A minibinder against a MoaD/ThiS family protein

Target, a MoaD/ThiS family protein from Actinomycetota: MSRVSVRLFGGAAEAFGEAEAEVDGVTTLTGLADALGEADGRLREILEQCSFFVDGEHRKNLDATLPEECRVDVLPPFAGG

Starting binder, 94 residues: NLHKKLSKKEVKRLRKEIKKLIKELDKLYEEIEKLVGDNVEEKIEDLYFIVRKWVPGAGPIELGQAVELLKDSIEYFKKAIKKIKEKLKKGENQ

Modelled complex:
Amino acid sequence: MSRVSVRLFGGAAEAFGEAEAEVDGVTTLTGLADALGEADGRLREILEQCSFFVDGEHRKNLDATLPEECRVDVLPPFAGG
Amino acid sequence: NLHKKLSKKEVKRLRKEIKKLIKELDKLYEEIEKLVGDNVEEKIEDLYFIVRKWVPGAGPIELGQAVELLKDSIEYFKKAIKKIKEKLKKGENQ
Repeated sequence: MSRVSVRLFGGAAEAFGEAEAEVDGVTTLTGLADALGEADGRLREILEQCSFFVDGEHRKNLDATLPEECRVDVLPPFAGG
Repeated sequence: NLHKKLSKKEVKRLRKEIKKLIKELDKLYEEIEKLVGDNVEEKIEDLYFIVRKWVPGAGPIELGQAVELLKDSIEYFKKAIKKIKEKLKKGENQ
């Protein structure tokens, strides 16, 4: 049950259609990625390759519980796609 | 929307700014290495190398995001350096 302010970078932002989003009601980065990718299969594929940062800290375990409020940056492995 | 194109003059200016920000990021990371040696925290190391790999590949439409990412990373490293120096001053890890 987290309120997440998301910044999407590069091709992730292009596939999503916006560089920023607010997502409520998720508990993990896996849940966040599922919510973001729900509408777009291209975004789903991109998200599988992204690095995720929670409040500026890289997170390797996408299933750890998120803070109740946090900021998440989503970076594809390379800029430009 | 992300399809907004920058002028050639704006692109050139942003690429110059990015070059300066990369130099500052590198200096801060080097300072962290000098302070802690081989004990750089994994999250600091990860941030540096992920950003350092991502930013040089930024095309014209990504330059603003590259600037934002670099500025946030620089601020993160400045805070990390401050915390490291405070620990060294107080405590002493004799």

The site centered on the target's strands, which presented Phe9, Phe53 and Leu75 beside the charged Arg7 and Asp73. Around them lay a loop bearing Glu57, His58 and Lys60, a short stretch from Gly10 to Glu14, and the tail from Pro76 to Gly81. The binder covered the strands with its second and third helices, while the loop joining them met the target's tail. All structures here were computed, and every binding outcome came from a prediction rather than a measurement.

1. Modeling suggested that, upon K43P, the binder lost affinity relative to the starting design. Lys43, in the second helix, had formed a salt bridge with the target's Glu57. Proline still touched Glu57 but offered no charge, and the binder's Lys53 lost contact with the target's Phe78. Proline also lacks the backbone NH used in helical hydrogen bonding, so both charge and local geometry may have mattered.

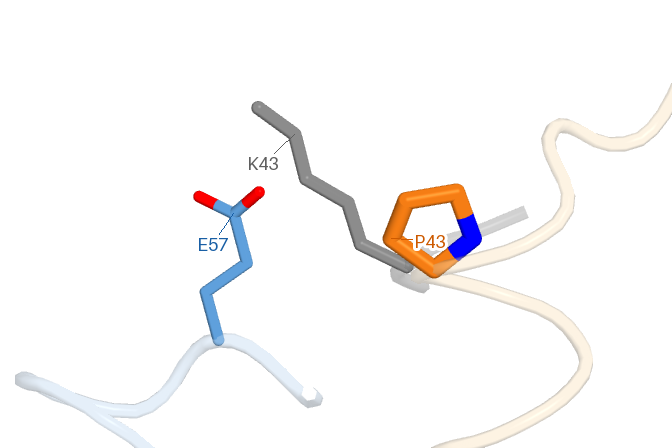
K43P beside the target's Glu57, with the old side chain gray, the new one orange and target residues blue. The close-ups each come from a single predicted structure, whose polar contacts are dashed; the text follows the consensus of the predictions, so the two can differ.

2. With E62Y in place, predicted binding rose. Glu62, in the connecting loop, had touched the target's Gly10 and Ala79 and hydrogen-bonded to the Gly80 backbone. Tyrosine bonded to the Gly10 backbone instead and lay against Gly10, Ala79, Gly80 and Gly81, while the binder's Gly59 gained a backbone hydrogen bond with Gly80. Glycines leave the main chain exposed, which probably suited a flat ring. This candidate became the running best.

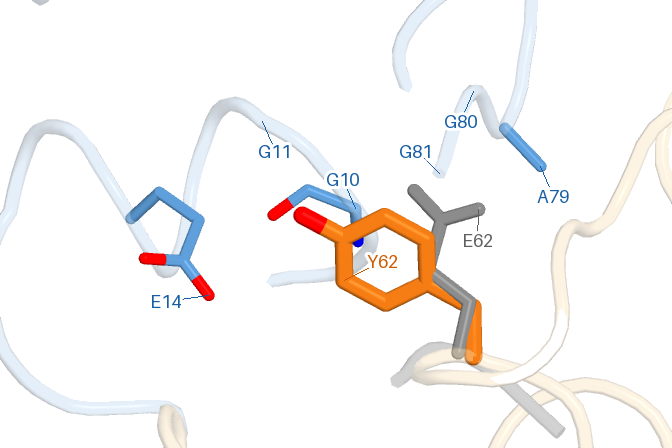
E62Y among the target's Gly10, Glu14 and Ala79 to Gly81.

3. Against the running best, the H3M+D72S candidate won on predicted affinity. Near the binder's N-terminus, His3 had grazed the target's Glu14, and methionine brushed Ala13 and Ala19 instead. In the third helix, Asp72 had paired with the target's Arg7 but sat close to the like-charged Asp73. Serine hydrogen-bonded to Arg7 without that repulsion, a plausible benefit, although the binder's Asp46 lost a salt bridge with the target's Lys60. Neither swap could be credited alone, and both were carried forward.

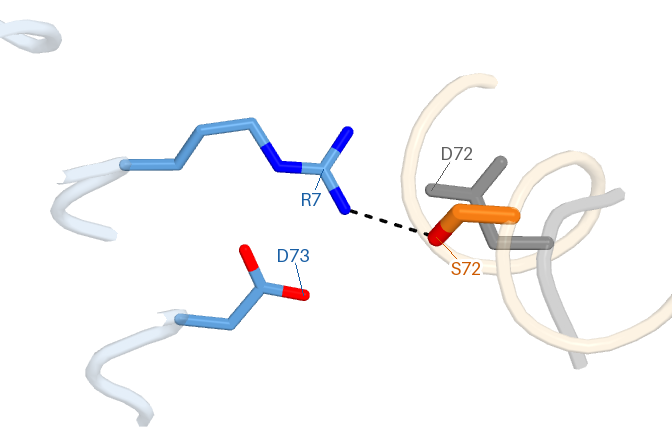
D72S beside the target's Arg7 and Asp73.

4. Upon A58E, the binder was predicted to lose affinity. Ala58, in the connecting loop, had rested lightly near the target's Ala79 and Gly80. Glutamate reached Phe78, but the binder's Trp54 parted from Phe78 and Ala79, and the backbone bond between its Gly59 and the target's Gly80 disappeared. The longer, charged side chain seemed to disturb the seating of the tail, and it was not kept.

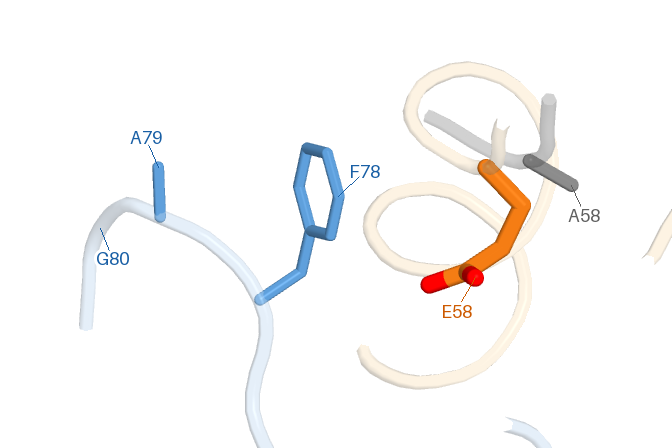
A58E near the target's Phe78, Ala79 and Gly80.

5. With L2Y in place, computed binding stayed about level. Leu2, in the N-terminal loop, had contacted the target's Ala13, Gly17, Glu18 and Ala19, whereas tyrosine settled against Ala19 only. The narrower footprint carried no evident cost, suggesting some tolerance at this edge of the site. Leucine remained.

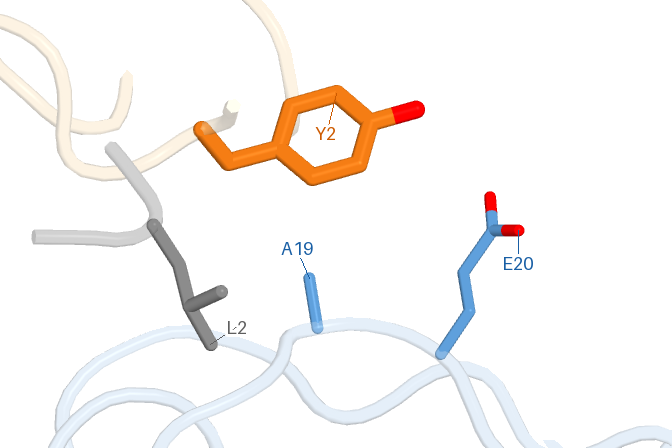
L2Y near the target's Ala19 and Glu20, with the old binder laid onto the new pose.

6. The E68L candidate lost to the running best on modeled affinity. Glu68, in the third helix, had formed a salt bridge with the target's Arg7 at the start, though by now it only skimmed that residue. Leucine pressed closer but could not complement the charge. The binder's Leu2 and Ile61 also lost contact with the target's Glu18 and Gly81, respectively. Weaker electrostatic attraction may have contributed, and glutamate stayed.

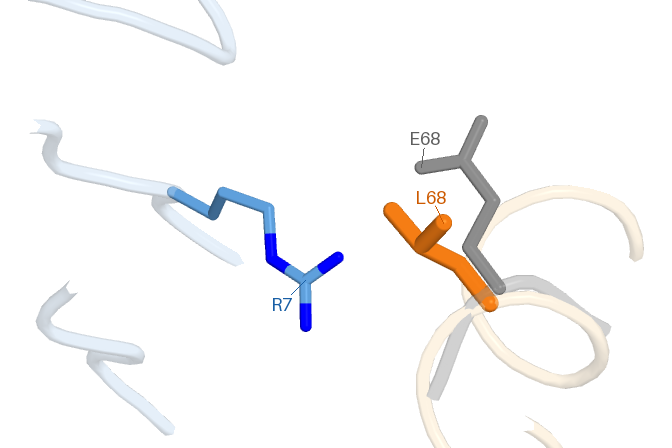
E68L beside the target's Arg7.

7. Modeling suggested that, upon N1P+Y62E, the binder lost a great deal of affinity. Asn1 had faintly touched the target's Glu14, and proline found no steady partner. Glutamate at 62 merely grazed the target's Gly10, where tyrosine had also covered the tail. The binder's Gly59 and Ile61 let go of the tail too, and new contacts, from its Met3 to Gly10 and its Asp46 to Lys60, did not compensate. Given candidate 2, removal of the ring was the likelier cause, though the swaps were not separated. Both were dropped.

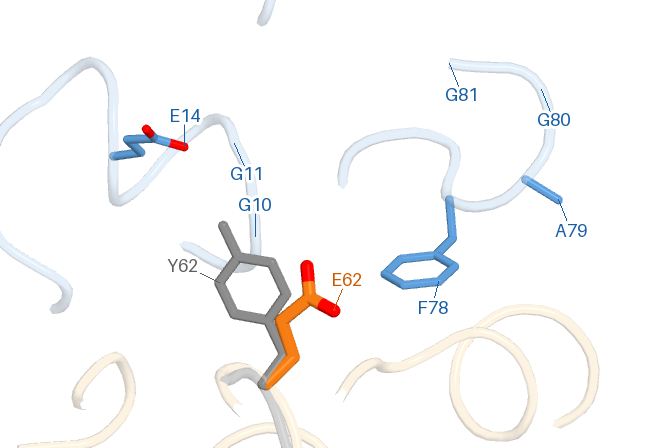
Y62E among the target's Gly10, Glu14 and Phe78 to Gly81.

8. With I61F+Y76I in place, predicted binding fell sharply. Ile61, in the connecting loop, had leaned on the target's Gly81, which phenylalanine scarcely reached. Tyr76, in the third helix, had spanned the target's Gly56 and Glu57, but the shorter isoleucine met only Gly56. The binder's Lys43 lost its salt bridge with Glu57, and its Leu2 slipped from Gly17 and Glu18. Several parts of the interface loosened together, so the cost could not be assigned to either swap, and neither was kept.

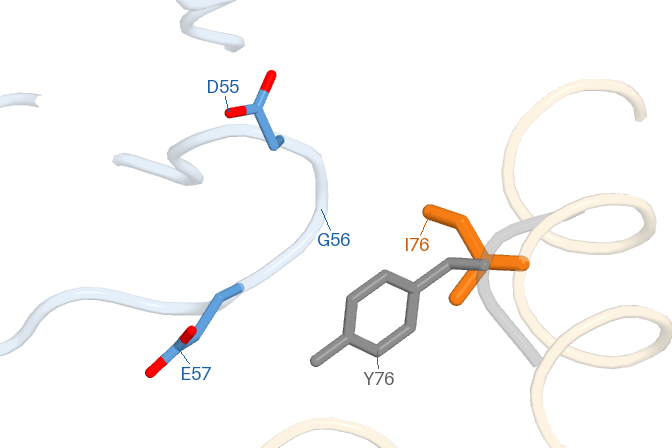
Y76I beside the target's Asp55, Gly56 and Glu57.

9. Against the running best, the N1M candidate roughly tied on predicted affinity. Methionine gave up the faint contact between Asn1 and the target's Glu14 and made no lasting one of its own. The binder's first residue apparently contributed little, which fitted the view that position 62 had driven the loss in candidate 7. Asparagine was retained.

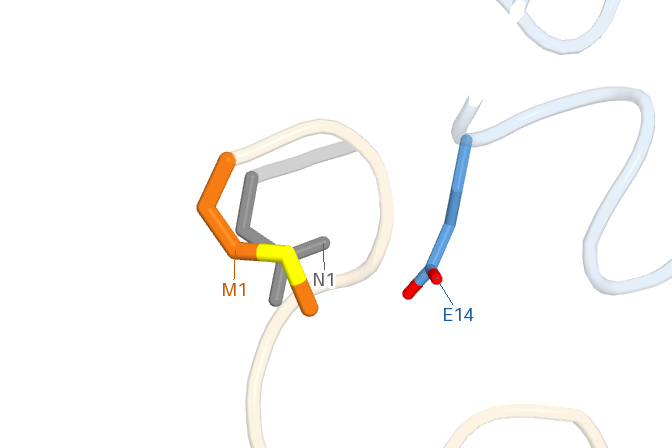
N1M near the target's Glu14.

10. Upon M3S, the modeled binder lost affinity. Met3 had only brushed the target's Ala13 and Ala19, but the small, polar serine held no steady contact at all. Farther away, the binder's Ile61 and Tyr62 both separated from the target's Gly81. Even a light nonpolar contact may have helped position the binder, and methionine stayed.

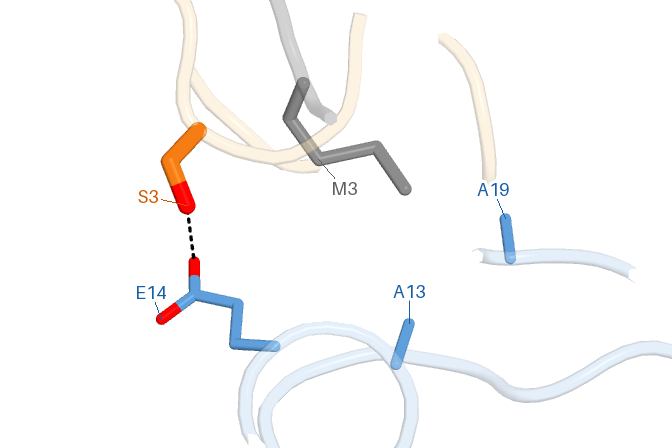
M3S near the target's Ala13, Glu14 and Ala19.

11. With Y62Q in place, computed binding fell steeply. Glutamine hydrogen-bonded to the backbone of the target's Ala79 but gave up tyrosine's broad coverage of Gly10 and the tail, and the binder's Ile61 again left Gly81. Because glutamine is neutral, the poor showing of glutamate here was unlikely to reflect charge alone. Both lacked the ring's flat surface, and tyrosine was kept.

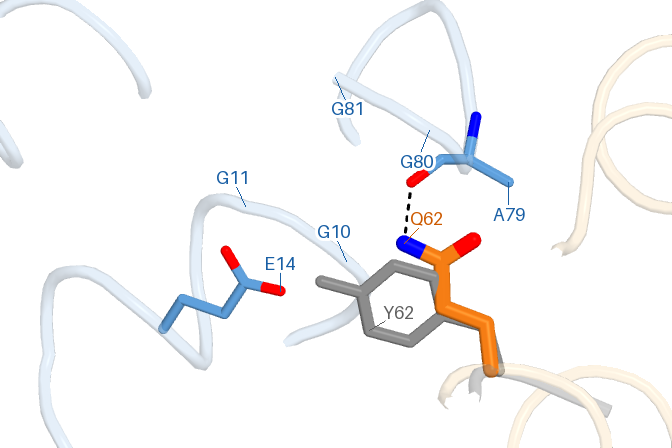
Y62Q among the target's Gly10, Glu14 and Ala79 to Gly81.

12. The Y76E candidate lost heavily to the running best on predicted affinity. Like isoleucine before it, glutamate kept contact with the target's Gly56 but not Glu57. It also brought a negative charge toward a target loop that already carried Asp55 and Glu57. Reduced coverage, perhaps compounded by repulsion, offered a reasonable explanation, and the swap was discarded.

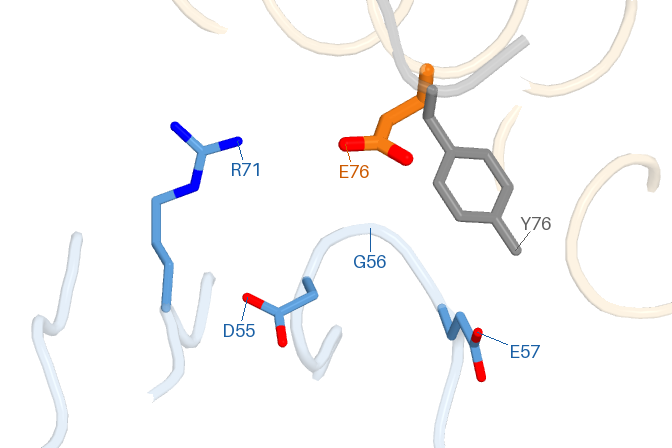
Y76E near the target's Asp55, Gly56, Glu57 and Arg71.

13. Modeling indicated that, upon G57M, the binder lost affinity. Gly57, at the end of the second helix, had sat lightly against the target's Ala79 and Gly80, and methionine only grazed Ala79. The binder's Asp46 regained its salt bridge with the target's Lys60, but its Ile61 lost Gly81. Glycine permits backbone angles that other residues resist, and may have helped the chain turn beside the tail. It remained in place.

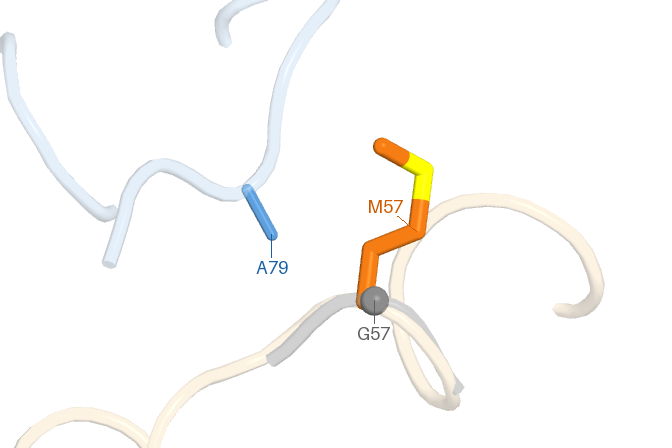
G57M beside the target's Ala79.

14. With Y76F in place, predicted binding stayed about level. Phenylalanine covered the target's Gly56 and Glu57 as tyrosine had, although the binder's Trp54 lost contact with the target's Phe78. Set beside the isoleucine and glutamate candidates, this suggested that the ring mattered more than its hydroxyl. The running best kept tyrosine.

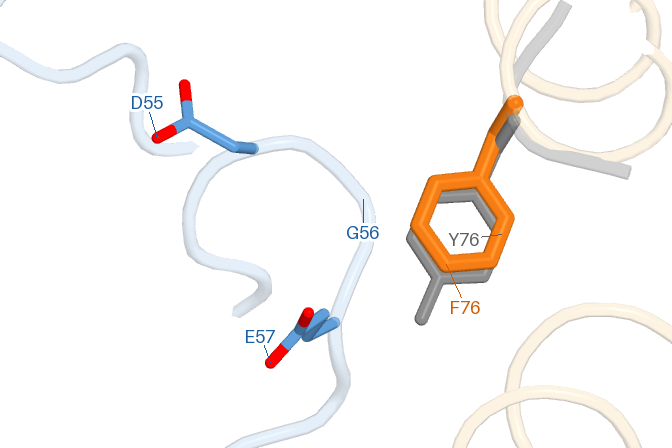
Y76F beside the target's Asp55, Gly56 and Glu57.

15. Against the running best, the M3F candidate won on computed affinity. Where methionine had made glancing contacts with the target's Ala13 and Ala19, phenylalanine settled firmly against Ala13 and Glu14. The binder's Lys53 also gained contact with the target's Phe78. The order of serine, methionine and phenylalanine suggested that this helical patch rewarded a larger nonpolar surface. Phe3 was carried forward.

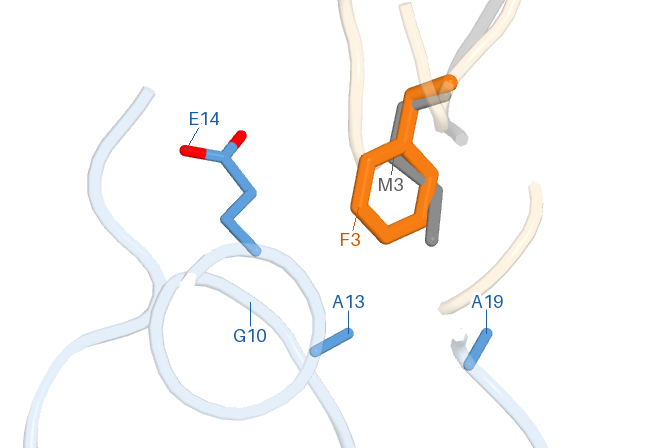
M3F near the target's Gly10, Ala13, Glu14 and Ala19.

16. Upon D46F, the binder was predicted to lose much of its affinity. Asp46, in the second helix, had lain against the target's His58 and hydrogen-bonded to it. The candidate could not be placed on the target with confidence, so its new contacts were unknown. A bulky ring may have fitted poorly beside the target's polar His58 and Lys60, but this remained conjecture. Aspartate stayed.

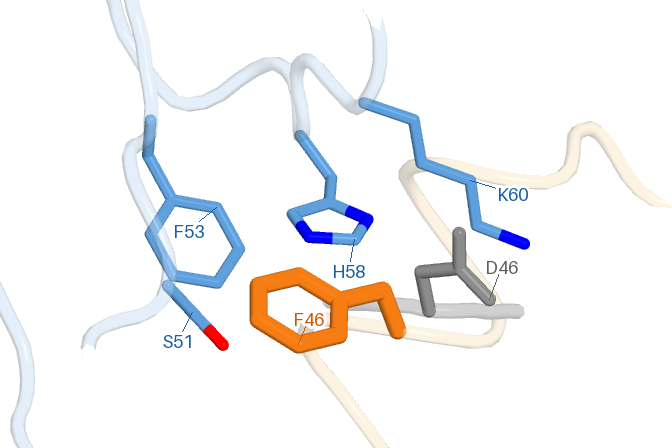
D46F near the target's Ser51, Phe53, His58 and Lys60, with the variant laid onto the earlier design's pose.

17. With L47T in place, predicted binding rose. Leu47, in the second helix, had rested on the target's Phe53. Threonine preserved that contact and added a hydrogen bond to the backbone of the target's His58. The binder's Ile50 and Val51 gained contacts with Ser51 and Phe53, respectively, and its Tyr76 formed a hydrogen bond with Glu57. Against this, the binder's Asp46 lost its bond to His58, and its Lys53 left Phe78. The smaller side chain, with both a methyl and a hydroxyl, probably let the helix fit more closely. The swap was kept.

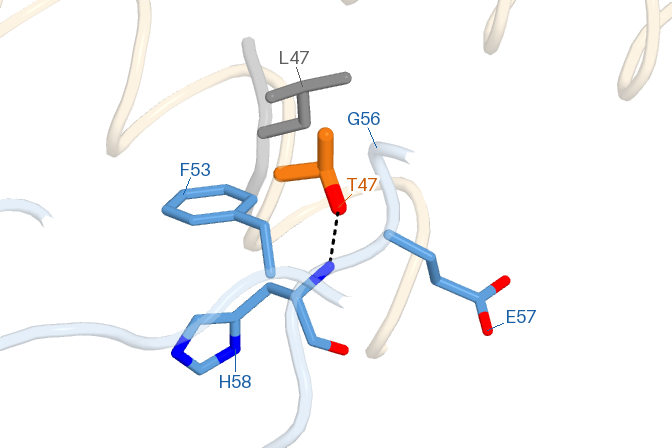
L47T among the target's Phe53, Gly56, Glu57 and His58.

The overall best was candidate 17, which carried H3F+L47T+E62Y+D72S relative to the start. Its modeled interface was confident, and its predicted binding was far stronger than that of the starting design.

Final binder: NLFKKLSKKEVKRLRKEIKKLIKELDKLYEEIEKLVGDNVEEKIEDTYFIVRKWVPGAGPIYLGQAVELLKSSIEYFKKAIKKIKEKLKKGENQ

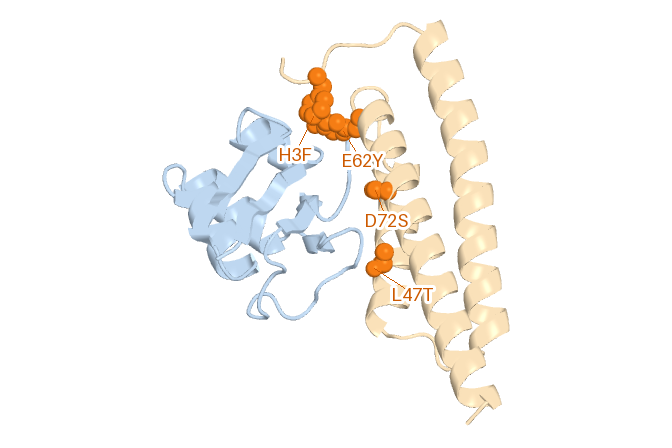
The whole final complex, with the target pale blue, the binder pale orange and side chains that differ from the start as orange spheres.

The predictions favored a nonpolar center bordered by flat rings and well-placed polar groups. In the final model, the binder's Ile50, Val51, Trp54 and Leu69 covered the target's Phe9, Phe53 and Leu75, while its Gln65 hydrogen-bonded to the backbone of the target's Leu8 and Gly10. These binder positions were never varied, so their importance was inferred from contacts alone. The swaps favored aromatic side chains at three binder positions: tyrosine at 62 against the glycine-rich tail, tyrosine or phenylalanine at 76 across Gly56 and Glu57, and phenylalanine at 3 against Ala13 and Glu14. They also favored threonine at 47, where it could reach both Phe53 and the His58 backbone. Serine at 72 appeared to suit Arg7 without repelling Asp73, although it was never tried alone.

The predictions argued against replacing the rings at binder positions 62 and 76 with flexible polar side chains, or enlarging Gly57 and Ala58 beside the target's tail. They likewise disfavored serine at 3, proline at 43, phenylalanine at 46 and leucine at 68. The last three each replaced a charged residue facing a polar part of the target, where the models preferred the charge to stay.